# Nanobody substitutions at an acidic helical surface of a Mytilus globin

An exposed phenylalanine stood out at one edge of the site, on a helical surface otherwise rich in glutamate and aspartate. The target was a globin domain-containing protein from Mytilus, possibly a single domain of it, and the binder was a nanobody (VHH). All structures and binding effects described here were inferred by computation, not observed in experiments.

Target sequence: MGALKSKFKGSKSKSSQKAKTKIHLPESSSAKKTVDPRLPFQTYRQIFSLRNAWKAVTRSMEETAKENLMRFLKKHEQYAEYFPSYDTNKSEEDIKDSFEFENDALEIFGLFDDVVNNLEEVDKALVEISHVFSTNEKISEILKAMDPTFMGLLSEILGDRYTETTEENFRLLYDFVLTEGEKCIGGKS

Starting nanobody: EVQLVESGGGLVQPGGSLRLSCAASGFTSDVPRLIGWVRRAPGKGEELVARLYLSRGSTSYADSVKGRFTISADISKNTAYLQMNSLRVEDTAVYYCAKIGISPSKGKLSVTYWGQGTLVTVSS

Folding the sequences together gives this model.
């Protein structure tokens, strides 16, 4: 039995402000829900907005993931040696059609998808982040370099729907994964 | 510690069926998020034949096995499966359960962990 995906509502957006831990004592059980303070999101409305935008950009999850990885490797050929499925003797179409390239792309994009789907069970999200970072020594460096590609692709997919709120939510998600992941490799607390 | 332990291999006739199991332990989720089956036939390299993306339930298969093989998982048993139907002589190989991930080494299949393998022999 996997964790139940939950509904949420977000209400706060300011691009430069830190996420705040919000503690309150609600008068009813439905009003008692608070966002886990370990998350970079303060409200369920924020999480709901994030999830709606995420659903839109991952409607074709495999294709989005493959486009992200393809764009990244084209810009950062120094990382190609870590992705043997990126065979530059083949056309881009043939690379994207390969089973192996799809799997490489899904490992990266799927980490973010797992986090988004486990925001009500933060321990599960943190466990997935820890696993990926502890078993892939280059992942932190790769994700730092991939940031502009990742954000640019999501902006392109959403077009006019890529609001300041959406950008901030994607930024918070990306930075959360990097920050928590780097804690797992022993260099930061 | 992380372990993938395969079982269920054996001798089967062409057209027959076999179900392989992969017991997973030590992973942060009970079954890896991207888990697959890789086979190595005599004199050939590794072929990733099936992949499961656990959180979405999506599957993908190599053309050589599409329509005949089915990958699945039972999270309550920490186990992934490969159901192999309509087996052919060319399916003869050692089958490995594999966690798929970013390869840390040049020129290697994008597999982070391998099991020990289970032999499947298809012959009359």

Numbering is sequential along each chain and follows no antibody scheme. Residues belong to the binder unless marked as the target's.

In the starting model, R33 of CDR1 formed salt bridges with target E107, D114 and E128. In CDR2, R51 lay against the phenylalanine, target F99, and paired with target E102, while R56 paired with target D113. CDR3 placed I102 against target E107, I108 and I139.

## 1. I102L/P104L

With I102L/P104L in CDR3, the modelled interface improved over the start. L102 kept the isoleucine's contacts and added a backbone hydrogen bond to target N136. Whereas P104 had only grazed target Y82, L104 packed against target F83, K138, I139 and I142, and its backbone also bonded to target N136. Leucine probably reached a largely hydrophobic patch that proline could not, although the pose shifted and neither substitution was tested alone. This design became the current lead.

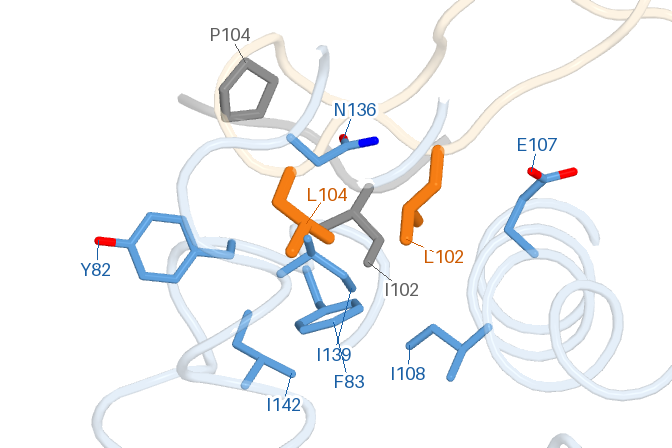
I102L/P104L, with old side chains in gray, new ones in orange and target residues, including F83, N136, I139 and I142, in blue. Throughout, dashed lines are the polar contacts of just the one model drawn; the description keeps to bonds found in a majority of the models.

## 2. R33H/A50L/L102N

R33H/A50L/L102N came out far behind the current lead in the prediction. No reliable pose was obtained, so only the former contacts offer clues. Histidine, shorter and mostly neutral, would struggle to maintain the salt bridges of R33, and asparagine would bring a polar amide beside target I108 and I139. Framework A50 had scarcely reached target F99. The three effects could not be separated.

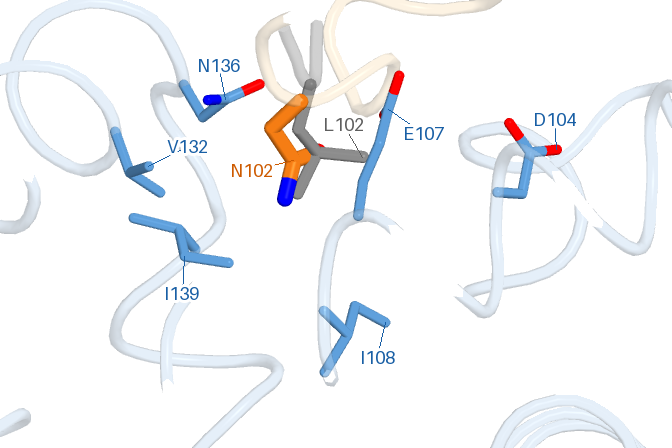
L102N among target D104, E107, I108, V132, N136 and I139.

## 3. G101R/S103G

The modelled interface deteriorated with G101R/S103G in CDR3. Like the glycine before it, R101 only brushed target E107, forming no salt bridge. Position 103 exchanged a marginal contact with target N136 for one with target Y82. These contacts did not explain the loss; altered loop flexibility is one possibility.

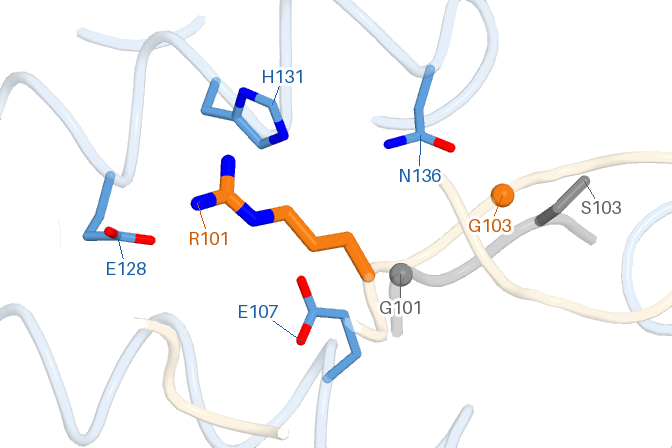
G101R/S103G near target E107, E128, H131 and N136, with the old binder laid onto the new pose.

## 4. R51I

R51I in CDR2 made the modelled interface deteriorate sharply. Arginine had combined packing against target F99, a salt bridge to target E102 and a hydrogen bond to target N103. Isoleucine held no lasting contact, the pose moved, and R33 and R56 lost hydrogen bonds to the target backbone. A short, branched side chain apparently lacked both the reach and the polar tip suited to this position.

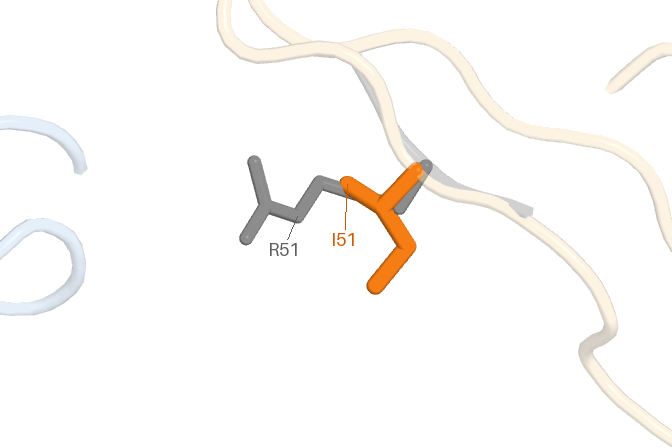
R51I, with the old binder laid onto the new pose and no target residue close enough to be drawn.

## 5. R33I

R33I came out behind in the prediction. The salt bridges to target E107, D114 and E128 disappeared, along with a hydrogen bond to the backbone of target G110, and isoleucine offered no stable contact in return. This isolated substitution suggested that the acidic cluster favored a long, positively charged side chain.

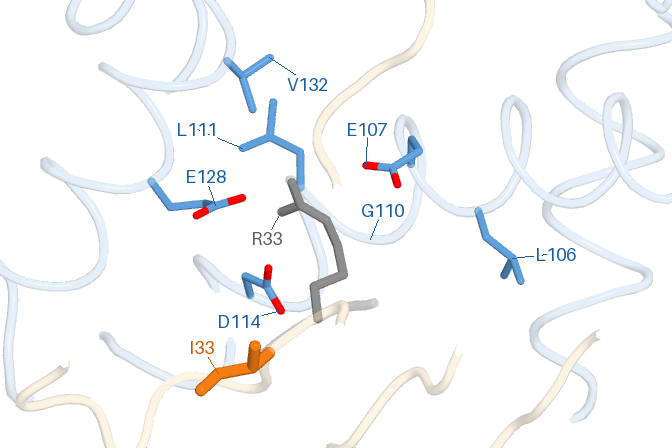
R33I with nearby target residues, including E107, G110, D114 and E128.

## 6. L34Y/I100M/L104P

For L34Y/I100M/L104P, the modelled interface deteriorated greatly, and the binder could not be placed with confidence. L34 in CDR1 and I100 in CDR3 had made only glancing contacts, whereas L104 had rested against target F83, K138, I139 and I142. Restoring proline, which has less reach and no backbone NH, was a plausible cause, but the other substitutions may have contributed.

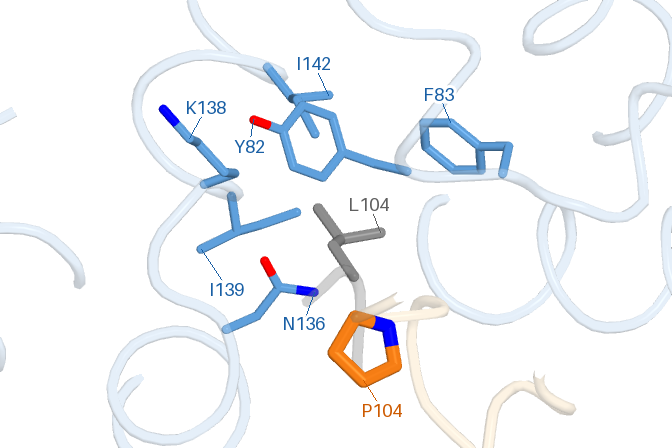
L104P beside target Y82, F83, N136, K138, I139 and I142.

## 7. S58V/L102S

The prediction put S58V/L102S behind the current lead. In CDR2, V58 still touched target E62 but lacked the hydroxyl that had bonded to it. S102 retained contact with target E107 while losing target I108, N136 and I139. Either loss could have mattered, and a new hydrogen bond from S55 to target D113 evidently did not compensate.

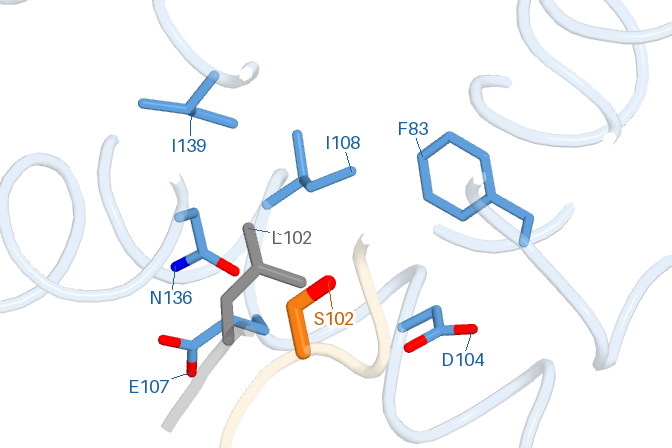
L102S with target F83, D104, E107, I108, N136 and I139.

## 8. R51L/K99M

With R51L/K99M, the modelled interface deteriorated. L51 packed against target F99 and N103 but could not reproduce arginine's salt bridge or hydrogen bond. K99 in CDR3 had only skimmed target E128, and methionine found no consistent partner. The retained packing may explain why this design suffered less than R51I, while both results pointed to a preference for arginine's charged tip.

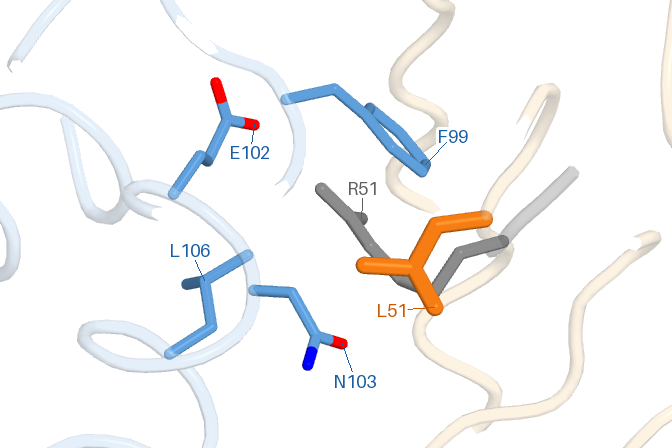
R51L beside target F99, E102, N103 and L106.

## 9. L34Y/K99P

L34Y/K99P fell far behind in the prediction. Tyrosine made fuller contact than leucine, lying against target L106 and E107 and bonding to the backbone of the former. P99 made no sustained contact, the pose shifted, and T112 lost its packing against target H131. Proline may have distorted the base of CDR3, or the bulky tyrosine may have displaced the binder.

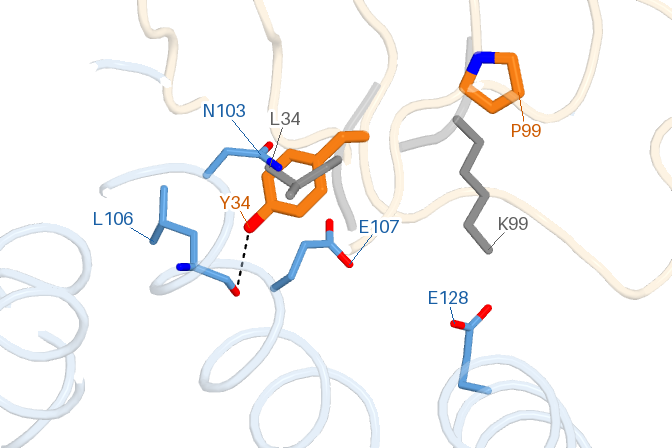
L34Y/K99P with target N103, L106, E107 and E128.

## 10. R56K/L102N/L104W

The modelled interface deteriorated severely with R56K/L102N/L104W, leaving no trustworthy pose. R56 had hydrogen-bonded to target T58 and paired with target D113; lysine preserves the charge but not the bonding geometry. In CDR3, one leucine became polar and the other much bulkier. Any of these changes could have disrupted the fit.

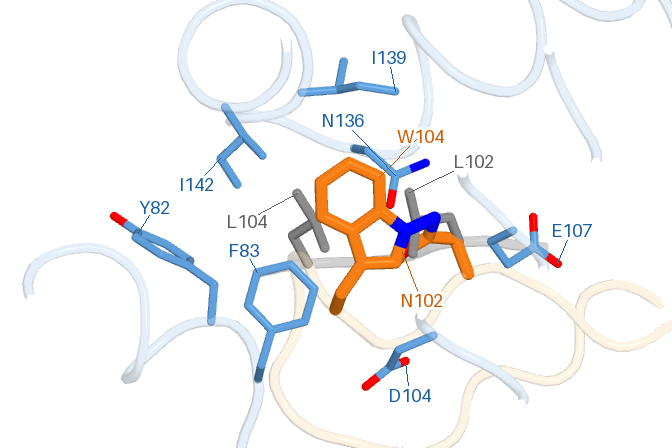
L102N/L104W amid target residues including Y82, F83, E107, N136 and I139.

## 11. R33K/A50I/L102Y

R33K/A50I/L102Y came out far behind in the prediction, again without a dependable pose. Lysine may not have spanned the acidic cluster as arginine did, isoleucine added bulk near target F99, and tyrosine may have been too large for the space beside target I108 and I139. Their individual roles remained unresolved.

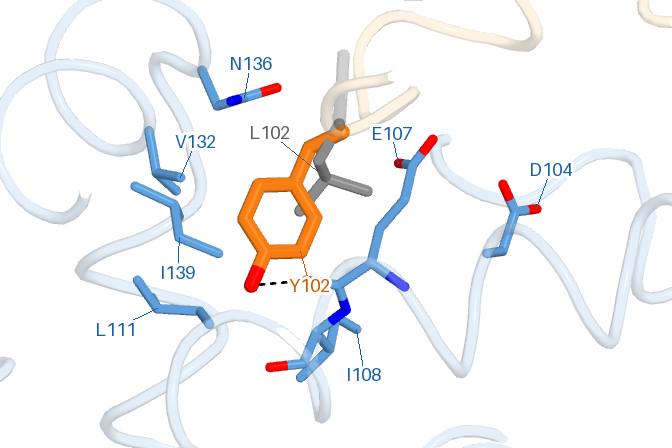
L102Y with surrounding target residues, including E107, I108, V132 and I139.

## 12. R56Y/S58K

After R56Y/S58K in CDR2, the modelled interface deteriorated. K58 replaced serine's hydrogen bond with salt bridges to target E62 and E102. Y56, however, gave up the polar links to target T58 and D113 for packing against target M61, and R51 and Y53 lost hydrogen bonds to target N103 and D113, respectively. The new charge pairs seemingly did not offset this wider disruption.

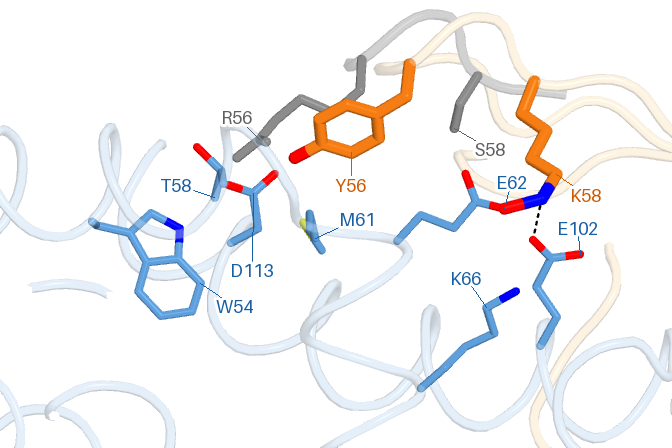
R56Y/S58K near target residues including T58, M61, E62, E102 and D113.

## 13. V31I/L34I/S58T

V31I/L34I/S58T came out about level in the prediction. In CDR1, position 31 lost a faint contact with target D114, and I34 settled against target E107. T58 packed against target E62 in place of serine's hydrogen bond. These conservative substitutions appeared tolerable together despite a shift in pose, but were not carried forward.

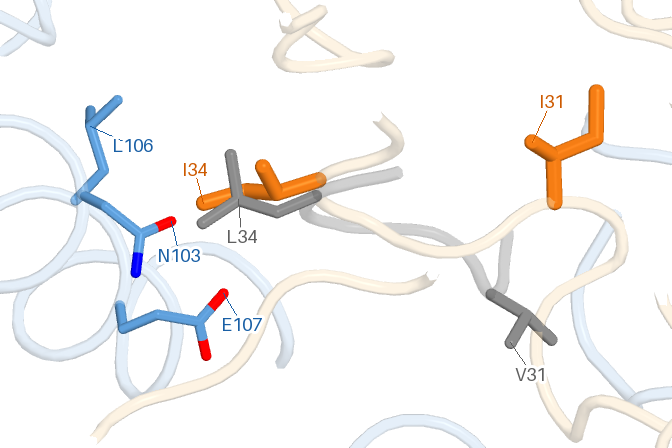
V31I/L34I with target N103, L106 and E107.

## 14. S105G

With S105G in CDR3, the modelled interface improved greatly. Serine had no regular partner, whereas G105 formed a backbone-to-backbone hydrogen bond with target Y82. Elsewhere, Y53 gained packing against target L106, I100 met target N103, and S55 bonded to target D113, although R33 lost its bond to target G110. Glycine may have let the loop adopt a better-fitting conformation. This design became the current lead.

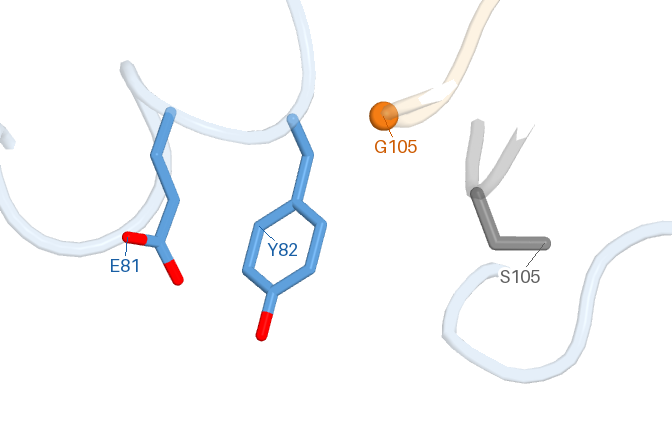
S105G beside target E81 and Y82.

## 15. I100P/G101S/G105Q

I100P/G101S/G105Q came out ahead in the prediction and became the current lead. S101 formed a hydrogen bond to target E128, where glycine had made only fleeting contacts. P100 lost the packing against target N103, and Q105 gave up the bond to target Y82, which was therefore dispensable in this combination.

The pose also shifted. R33 exchanged its salt bridge with target E107 for one with target D113, and CDR1 gained hydrogen bonds from the G26 backbone to target K124 and from T28 to target N118. The benefit may have come from this overall repositioning.

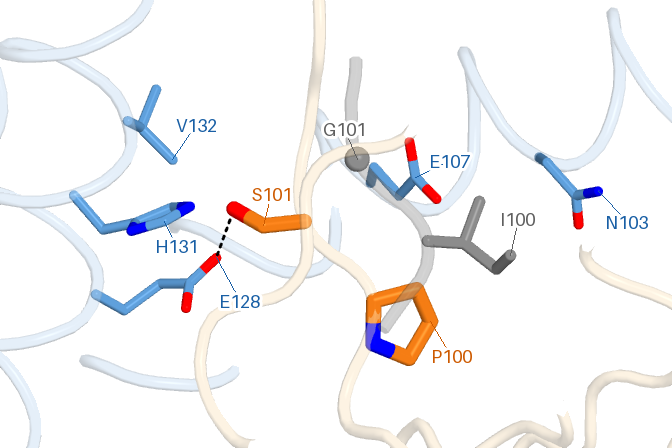
I100P/G101S with target N103, E107, E128, H131 and V132.

## 16. S101G

The reversion S101G made the modelled interface deteriorate sharply. Without the hydroxyl, the bond to target E128 vanished, and glycine merely skirted target N103, D104 and E107. The pose moved, and the newly gained bonds of G26, T28 and R33 were lost. Serine thus appeared to stabilize this particular arrangement, although earlier leads had accommodated glycine.

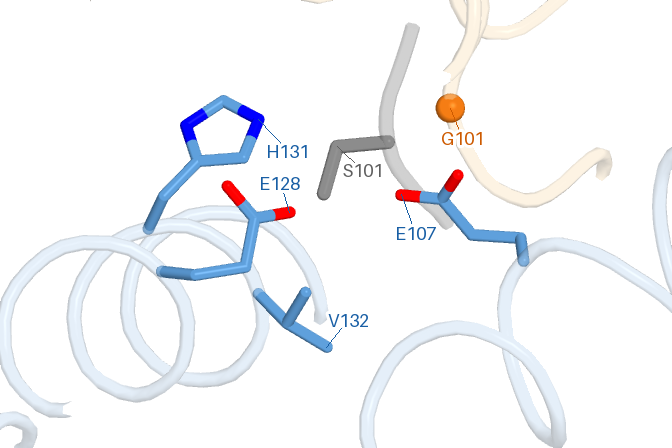
S101G near target E107, E128, H131 and V132.

## 17. S103T

S103T in CDR3 came out far behind the current lead in the prediction. Serine had touched the target only lightly, and T103 gained a backbone hydrogen bond to target N136, so the local contacts did not explain the result. The pose shifted, however, breaking the links from CDR1 to target K124, N118 and D113. Threonine's branching may have altered the loop enough to move the whole binder.

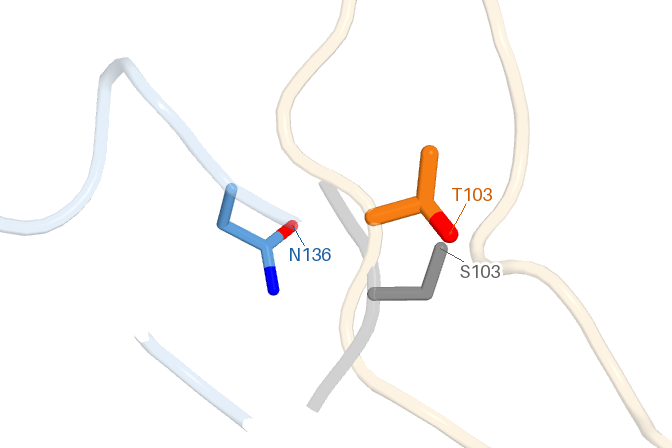
S103T beside target N136.

## What the target wants from a binder

Design 15 was the best overall, with a confidently modelled interface, and came out far ahead of the start in the prediction. It carried I100P/G101S/I102L/P104L/S105Q, all in CDR3.

Final nanobody: EVQLVESGGGLVQPGGSLRLSCAASGFTSDVPRLIGWVRRAPGKGEELVARLYLSRGSTSYADSVKGRFTISADISKNTAYLQMNSLRVEDTAVYYCAKPSLSLQKGKLSVTYWGQGTLVTVSS

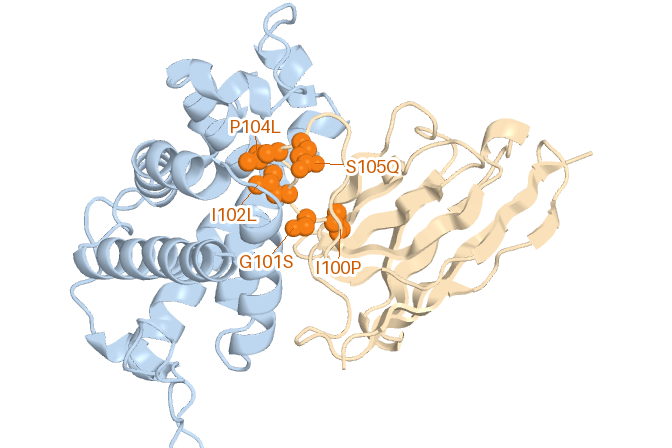
The final complex, with the target in pale blue, the binder in pale orange and side chains that differ from the start as orange spheres.

The predictions favored long, positively charged side chains against the acidic helices, most clearly arginine at positions 33 and 51. In the final model, R33 paired with target D113, R51 with target E62 and E102, and K99 with target D114 and E128. L48, S60 and A62 covered target F99. Retaining R56 also seemed preferable, although it was never replaced alone.

In CDR3, the predictions favored leucine at position 102, against target E107 and I108, and at position 104, against the patch around target F83, I139 and I142. Both backbones bonded to target N136. That preference rested on combined substitutions, whereas single substitutions in the best design supported serine at 101, bonding to target E128, and serine over threonine at 103.

The predictions argued against aliphatic replacements for R33 or R51 and, less directly, against polar or aromatic residues at 102, proline or tryptophan at 104, and combinations containing L34Y. They also discouraged gaining a local contact at the expense of bonds elsewhere in the interface.